Target, a putative restriction endonuclease domain-containing protein from an Acidobacteriota bacterium: MTGVQAAIPRVSFADLERWPEDGRRYELYDGEVYVVPSPIPLHQIVSARLYLALEEHTRAYGGVVLYAPLDIVLTDFDVVQPDLIVFTRDRQHLIDPRKVIRHAPDLAIEILSPSTSANDRGRKMQLLARHRVKEYWLVDPDGVTIEVYRLSGERFVLEGTARGGEPVRSTLLPELHLRPCDLSDSSH

Starting design, a 90-residue minibinder: DLEEEREEFLEALEELVEKYFKDPEAREELNEALKELRSNRGLSLEEIYYEFLRSAPQAFSTLSDEDLQRFFEDLRKIREAFAEFFAEQQ

Predicted structure:
């Protein structure tokens, strides 16, 4: 919860809820609006394969995996739609399937594209760290990599990068079976 | 004093409408909304901002994604330029 002392008016989640439906998705960063780009098919393919790998783990060991479009309301003025999120077994009770999610996930995952990469590496990463997300992954389907960031103090620190056929290593998901090459069409 | 800042704020919003809303009907509707806000001298800058944001989304479908993103970036700069005056009206 921010201790807002600022007098500058900001766009809130309540404001977004009142806006007419225009087919767009919006994120909020301290009340500043970001227009979420529409995905291309590669994004959907990677997202689906990520989901299947993550769901395999959560089915066996508990937890829940969800994916965009889905609002995660961190504050009235901070709203994001990570490509995928995971709540671990100990925190899955925070998900009410009939309500907006108002809790930071344990893991957030972004699938990089040229149009979103700067935001994913910049203010989105910083916002998620401030809200104590424990791991943040950047998936690059073109480079066939998964960068795993872990929260350390107030910032994400790169813990490791899995490349190609190397398994992803995650403290949150220790039994995960995932390799970057499994996610994309390696037409090269 | 506050009257001048209020007029400058309204002018900045009008410039945004001219810059981004090229559809004639959308532009006309937003300009009429701003004209009404200008004539209502009882409104604070905060109230003008929020009333503008109640009107503007009706026209967002007339903008490309890129122009809409730029609109929000420019709107942020306007809010920051007037930050002191929002506080004084609370």
């Amino acid at each position: 919860m921010t201790g807002v002392q600022a007098a500058i008016p900001r766009v809130s989640f309540a404001d977004l809820e009142r806006w007419p439906e225009d087919g767009r998705r919006y994120e909020l960063y301290d009340g500043e609006v970001y227009v979420v780009p529409s995905p291309i098919p590669l994004h959907q393919i990677v997202s689906a394969r990520l989901y299947l790998a993550l769901e395999e783990h959560t089915r066996a060991y508990g937890g829940v995996v969800l994916y965009a479009p889905l609002d995660i309301v961190l504050t009235d003025f901070d709203v994001v739609q990570p490509d995928l999120i995971v709540f671990t077994r100990d925190r899955q009770h925070l998900i009410d399937p009939r309500k907006v999610i108002r809790h930071a996930p344990d893991l957030a995952i972004e699938i990089l594209s040229p149009s979103t990469s700067a935001n994913d590496r910049g203010r989105k990463m910083q916002l998620l760290a401030r809200h104590r997300v424990k791991e943040y992954w950047l998936v690059d389907p073109d480079g066939v990599t998964i960068e795993v960031y872990r929260l350390s103090g107030e910032r994400f620190v790169l813990e490791g990068t899995a490349r190609g056929g190397e398994p992803v290593r995650s403290t949150l998901l220790p039994e995960l079976h995932l390799r970057p090459c499994d996610l994309s069409d390696s037409s090269h | 004093d506050l009257e001048e800042e209020r007029e400058e704020f309204l002018e900045a919003l009008e410039e945004l409408v001219e810059k981004y809303f090229k559809d004639p009907e959308a532009r006309e509707e937003l300009n009429e909304a701003l004209k009404e806000l200008r004539s209502n001298r009882g409104l604070s800058l905060e109230e003008i901002y929020y009333e503008f944001l109640r009107s503007a989304p009706q026209a967002f479908s007339t903008l490309s994604d890129e122009d809409l993103q730029r609109f929000f970036e420019d709107l942020r700069k306007i809010r920051e330029a007037f930050a002191e005056f929002f506080a004084e009206q609370q």

The site comprised a target loop running through Ile8 and Pro9, a second loop bearing Trp19, Pro20 and Arg24, and a strand surface formed by Tyr26 and Glu32 through Val35. The binder met it mainly with helices 3 and 4. All structures and effects on binding described here were computed, and none was measured. Each step mutated the best binder so far, called the reference.

## Step 1: Position 60

Binding to the target with methionine in place of Phe60 was predicted to be severely impaired. On helix 3, the phenylalanine had rested against target Trp19 while its backbone hydrogen-bonded to target Arg24. The variant could not be placed reliably on the target, so its contacts were unknown, and the starting design remained the reference.

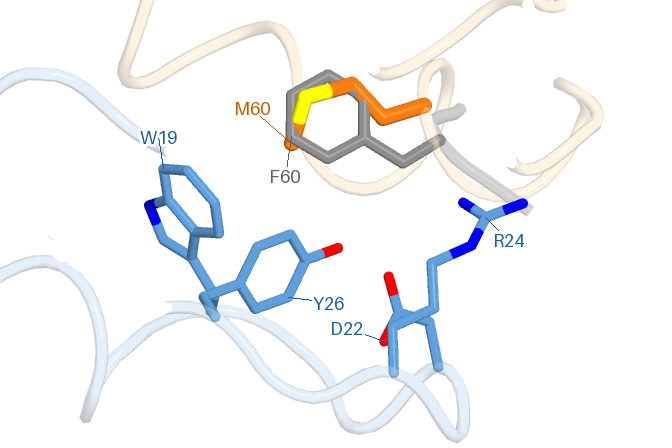
Methionine in place of Phe60 near target Trp19, Asp22, Arg24 and Tyr26, with the old side chain gray, the new one orange and target residues blue. Each close-up shows one of several predicted models, with close polar atoms joined by dashes; a bond that most other predictions lack is treated as absent in the text.

## Step 2: Position 53

For the variant with glutamate in place of Leu53, predicted affinity held about steady. The helix 3 leucine had only grazed target Val11 and Trp19, whereas glutamate lay against target Asp15. The added contact may have offset repulsion between the two acids. The mutation was not kept.

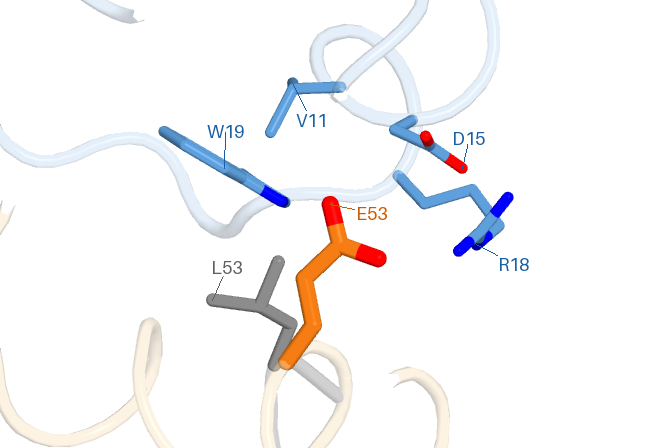
Glutamate in place of Leu53, with target Val11, Asp15, Arg18 and Trp19.

## Step 3: Positions 57 and 84

Two mutations were made: alanine in place of Pro57 and glycine in place of Glu84. The computed outcome was an improvement, and both were carried forward. Proline had touched target Trp19 and Pro20. Alanine retained only Trp19, but binder Leu53 now packed against that tryptophan too, and binder Gln58 reached target Pro20. Removing proline may have let helix 3 settle more closely. Position 84, on helix 4, made no lasting target contact either way, but neither mutation was tested alone.

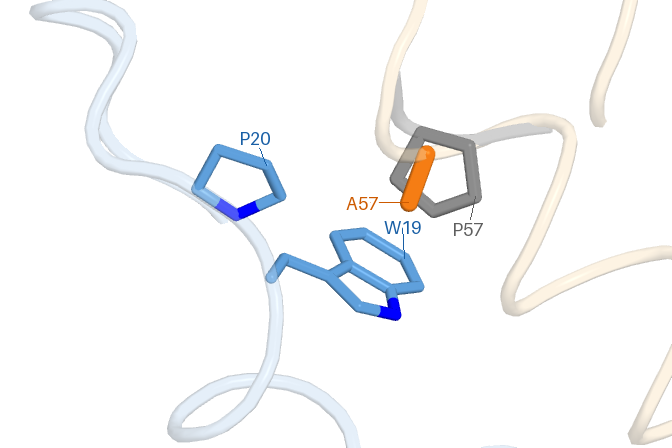
Alanine in place of Pro57, with target Trp19 and Pro20.

## Step 4: Position 85

With valine in place of Phe85, the verdict on modelled binding was favorable, and the variant became the reference. Neither side chain at this helix 4 position touched the target consistently, so the contacts did not explain the gain.

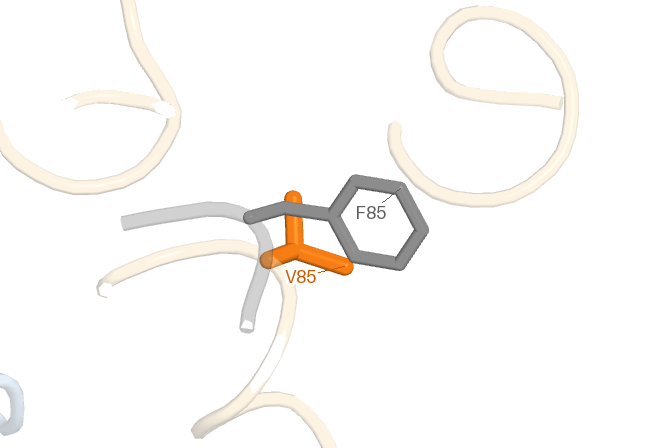
Valine in place of Phe85, with no target residue near enough to draw.

## Step 5: Position 60

After methionine was put in place of Phe60 in the updated reference, the binder showed a large loss in predicted affinity. The backbone hydrogen bond to target Arg24 survived, but packing against target Trp19 disappeared, both here and at binder Leu53. Binder Arg79 also left target Ile8. A flexible methionine probably could not supply the broad, flat surface that phenylalanine offered the tryptophan.

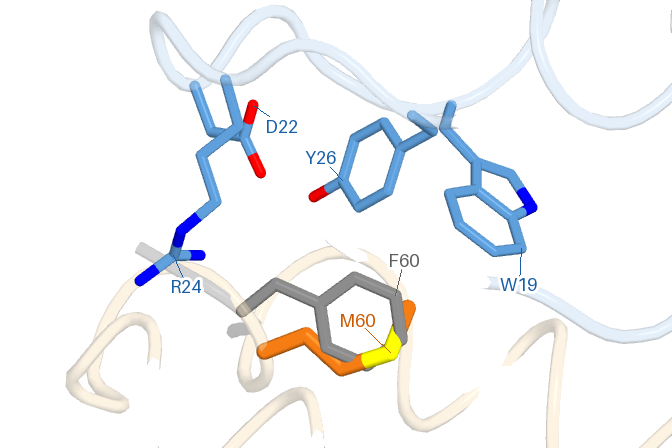
Methionine in place of Phe60, with target Trp19, Asp22, Arg24 and Tyr26.

## Step 6: Position 49

The binder bearing isoleucine in place of Tyr49 was predicted to engage the target far less tightly than the reference. This helix 3 position still touched target Pro9. However, neighboring Tyr50 lost both its contact with that proline and its hydrogen bond to the target's Arg10 backbone, and binder Leu53 lost target Trp19. The shorter, beta-branched side chain may have shifted how the helix sat.

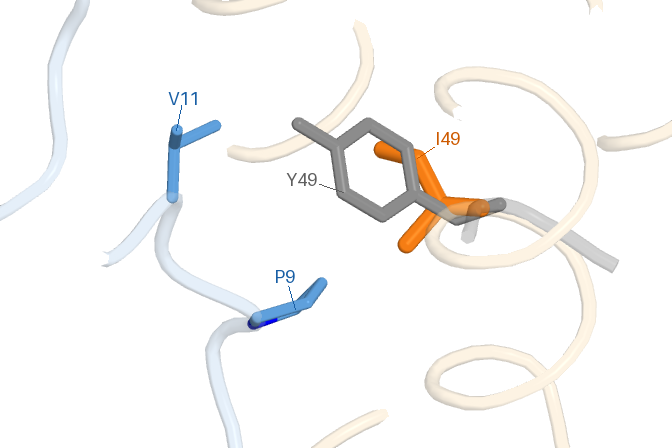
Isoleucine in place of Tyr49, with target Pro9 and Val11.

## Step 7: Position 60

Binding with glutamine in place of Phe60 was computed to be greatly impaired. Glutamine preserved the contacts with target Trp19 and Arg24 and added hydrogen bonds to target Asp22 and Tyr26, while binder Arg76 gained a salt bridge to target Glu32. The contacts alone therefore did not explain the loss. Burying an amide may have cost more than the bonds repaid, and, like methionine, glutamine lacked an aromatic ring.

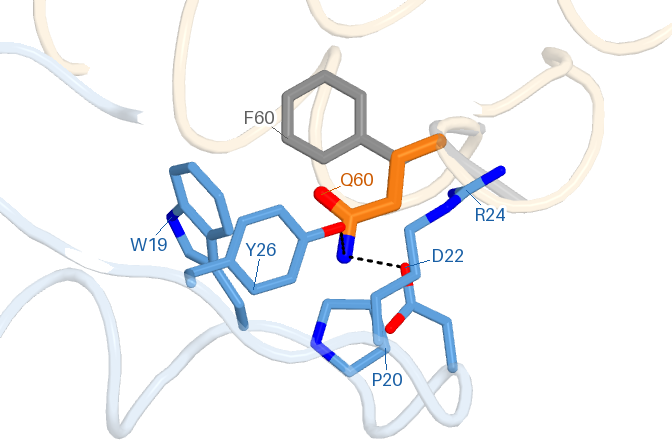
Glutamine in place of Phe60, with target Trp19, Pro20, Asp22, Arg24 and Tyr26.

## Step 8: Positions 61 and 63

For the variant with threonine in place of Ser61 and valine in place of Leu63, expected affinity was essentially unchanged. On helix 3, threonine leaned on target Asp22, which serine had only brushed. In the following loop, valine kept the hydrogen bond to target Arg24, as suits a bond made through the backbone. Binder Gln69 lost its packing against target Val35, perhaps cancelling any gain. Neither mutation was retained.

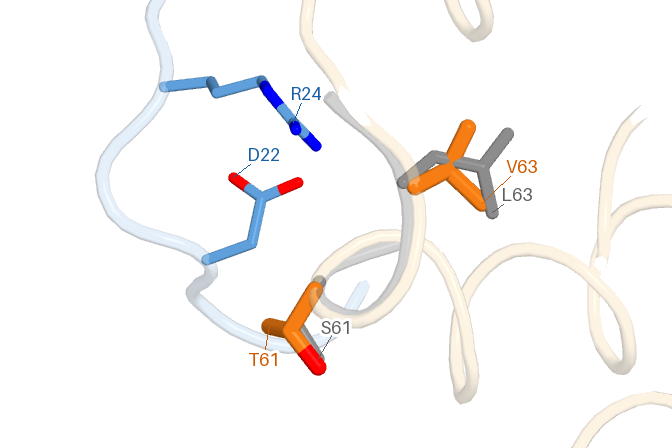
Threonine in place of Ser61 and valine in place of Leu63, with target Asp22 and Arg24.

## Step 9: Position 86

Helix 4 received lysine in place of Phe86, and the result was a steep decline in predicted binding. Phenylalanine had covered target Pro9, whereas lysine merely skimmed target Gly3 and Ala6. Binder Tyr50 also lost its contact with the proline. A charged chain seemed a poor substitute for a ring against this nonpolar stretch of loop.

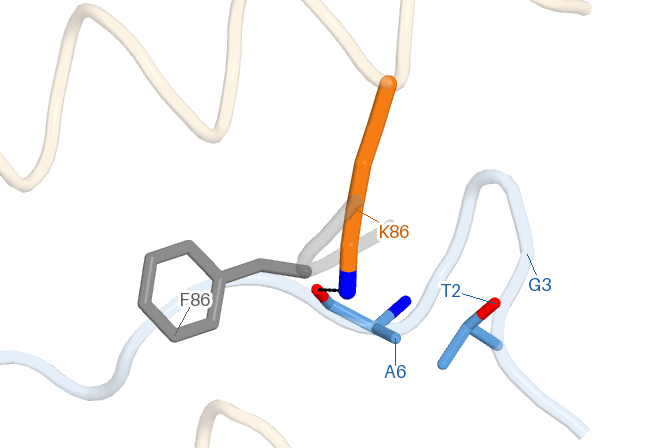
Lysine in place of Phe86, with target Thr2, Gly3 and Ala6 and the old binder laid onto the new pose.

## Step 10: Position 49

With phenylalanine in place of Tyr49, the computed verdict was improved binding, and the mutation joined the reference. The ring stayed against target Pro9, and binder Phe86 gained contact with target Ile8. Together with the isoleucine result, this suggested that the position needed an aromatic ring and did better without the polar hydroxyl.

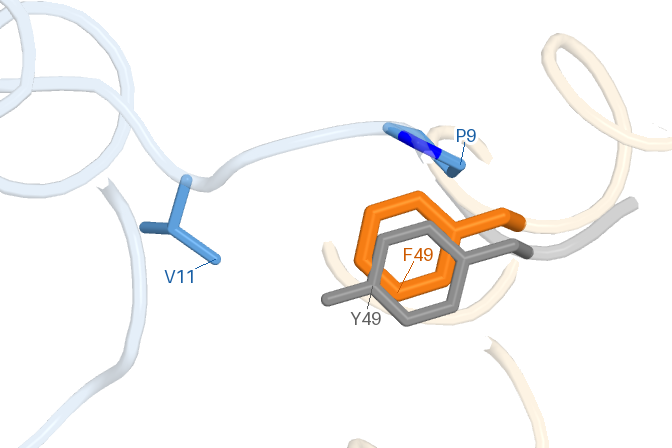
Phenylalanine in place of Tyr49, with target Pro9 and Val11.

## Step 11: Position 79

After tryptophan was put in place of Arg79, predicted affinity fell far below that of the reference. The helix 4 arginine had packed against target Pro9, hydrogen-bonded to its backbone and formed a salt bridge with target Glu32. Tryptophan made neither polar contact and lay on target Ile8 and Pro9, both of which binder Phe86 lost. The bulky indole may have crowded Phe86 off the loop.

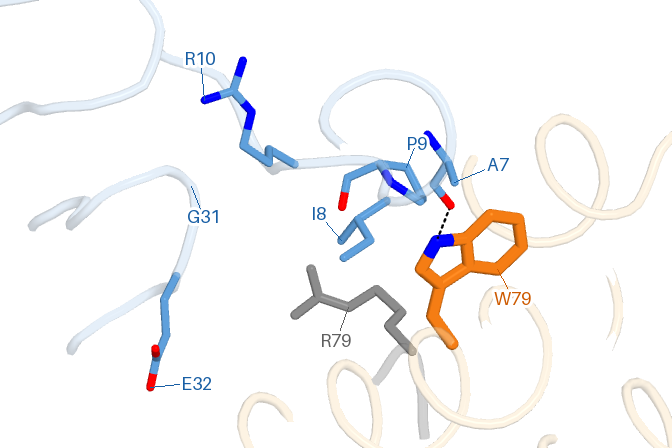
Tryptophan in place of Arg79, with target Ala7 through Arg10, Gly31 and Glu32.

## Step 12: Positions 50 and 65

The binder bearing serine in place of Tyr50 and tryptophan in place of Asp65 was modelled as binding much less tightly. On helix 3, serine hydrogen-bonded to target Arg18 but gave up tyrosine's hold on target Pro9 and the Arg10 backbone. On helix 4, tryptophan traded a salt bridge with target Arg24 for packing against target Val35 and Pro37 and a hydrogen bond to the Val35 backbone. Binder Gln69 stopped packing against that valine. Either mutation, or both, could have caused the loss.

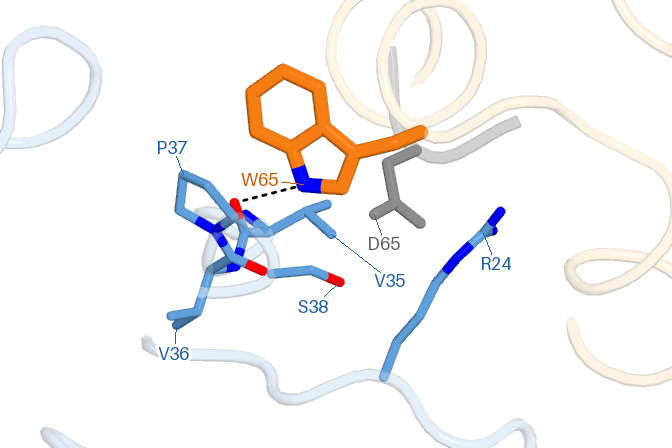
Tryptophan in place of Asp65, with target Arg24 and Val35 through Ser38.

## Step 13: Positions 61 and 83

Binding with alanine in place of Ser61 and proline in place of Ala83 was predicted to be sharply impaired. Position 61 stayed in marginal contact with target Asp22 and Arg24, while position 83 lost its light touch on target Ala6 through Ile8. Binder Arg79 no longer packed against target Pro9, nor binder Phe86 against target Ile8. Proline plausibly distorted helix 4, although its effect was not isolated.

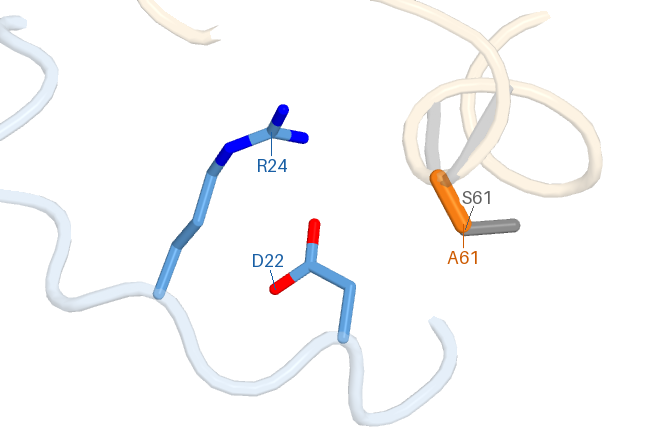
Alanine in place of Ser61, with target Asp22 and Arg24.

## Step 14: Position 79

For the variant with alanine in place of Arg79, computed affinity stayed roughly level, and the reference was unchanged. Alanine only grazed target Ile8, giving up the contacts with target Pro9 and Glu32. Binder Arg76 also left Glu32, while binder Phe86 gained target Ala7. Arginine's polar contacts thus appeared dispensable, which made bulk the likelier reason for tryptophan's effect.

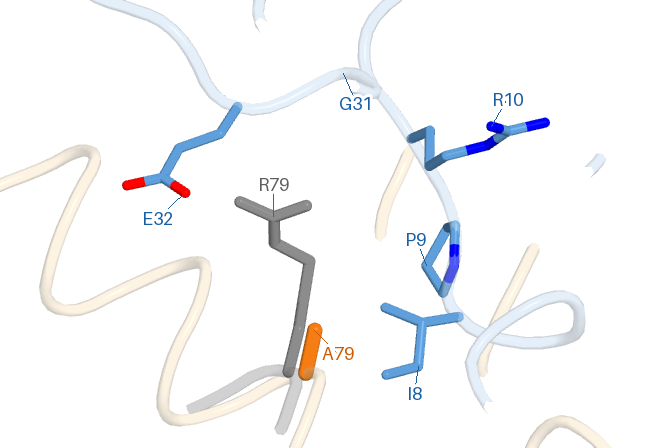
Alanine in place of Arg79, with target Ile8, Pro9, Arg10, Gly31 and Glu32.

## Step 15: Positions 53 and 58

Helix 3 received glutamine in place of Leu53 and leucine in place of Gln58. The outcome was a large decline in predicted binding. Position 53 left target Trp19 and only brushed target Val11 and Val33, while position 58 stayed on target Pro20. Binder Tyr50 gained target Asp15, but binder Arg79 and Phe86 lost target Glu32 and Ile8, respectively. Lost tryptophan packing may have mattered, since glutamate had been tolerated at 53 before that contact formed, but the two mutations were not separated.

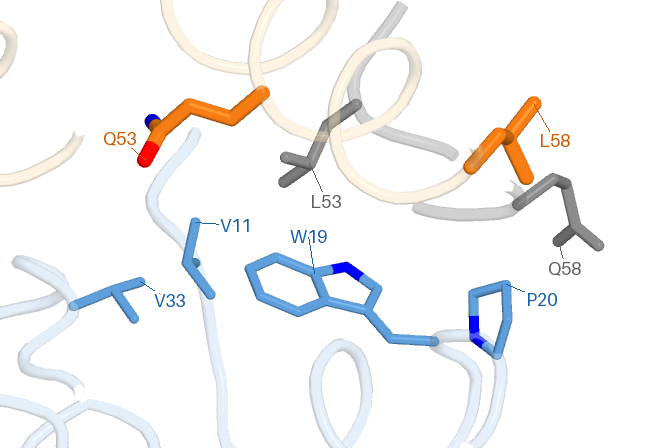
Glutamine in place of Leu53 and leucine in place of Gln58, with target Val11, Trp19, Pro20 and Val33.

## Step 16: Position 80

With proline in place of Glu80, the verdict was much weaker modelled binding. Glutamate had scarcely reached target Ile8, and proline made no stable contact. Adjacent binder Arg79 lost its packing against target Pro9 and its salt bridge to target Glu32. Alanine at 79 had shed those without penalty, so a likelier cause was disruption of helix 4 by proline, which cannot donate a backbone hydrogen bond.

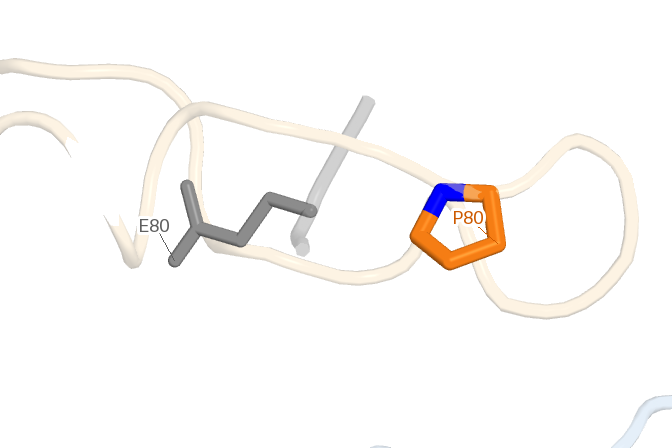
Proline in place of Glu80, with the old binder laid onto the new pose and no target residue near enough to draw.

## Step 17: Position 76

After glutamate was put in place of Arg76, the binder showed a loss in predicted affinity. This helix 4 position still lay against target Glu32, but now brought a like charge to it, making repulsion a reasonable explanation. Binder Arg79 also lost its salt bridge to that glutamate, and binder Phe86 left target Ile8.

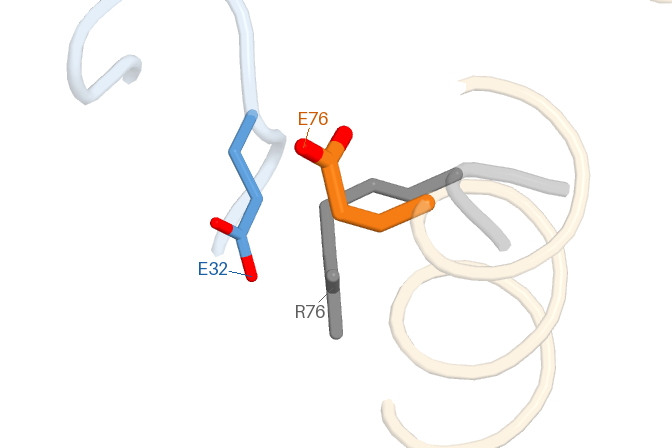
Glutamate in place of Arg76, with target Glu32.

## The resulting design and the target's preferences

The best design came from step 10 and was predicted to bind far better than the start, with a confidently modelled interface. It carried phenylalanine in place of Tyr49, alanine in place of Pro57, glycine in place of Glu84 and valine in place of Phe85.

Final design: DLEEEREEFLEALEELVEKYFKDPEAREELNEALKELRSNRGLSLEEIFYEFLRSAAQAFSTLSDEDLQRFFEDLRKIREAFAGVFAEQQ

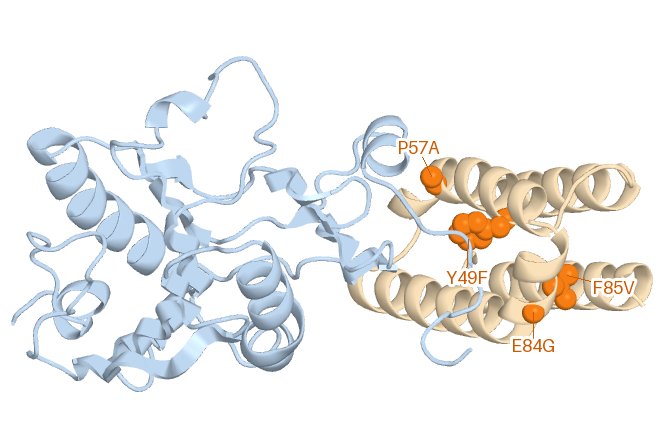
The final complex, with the target pale blue, the binder pale orange and side chains that differ from the start as orange spheres.

The predictions favored aromatic packing around two target residues. At Pro9, they preferred phenylalanine at binder positions 49 and 86, alongside Tyr50, which was changed only as part of a pair. At Trp19, they preferred binder Phe60, supported by nonpolar Leu53 and Ala57. Binder Leu68, Gln69 and Phe72 covered the target's strands around Val35 but were never varied, and binder Asp65, paired with target Arg24, was never tested alone.

Opposite target Glu32, the predictions favored arginine over an acid at binder position 76, while position 79 accepted arginine or alanine. They argued against replacing the interface rings with nonaromatic side chains, even ones offering new hydrogen bonds, against tryptophan's bulk at 79, and against proline within helix 4.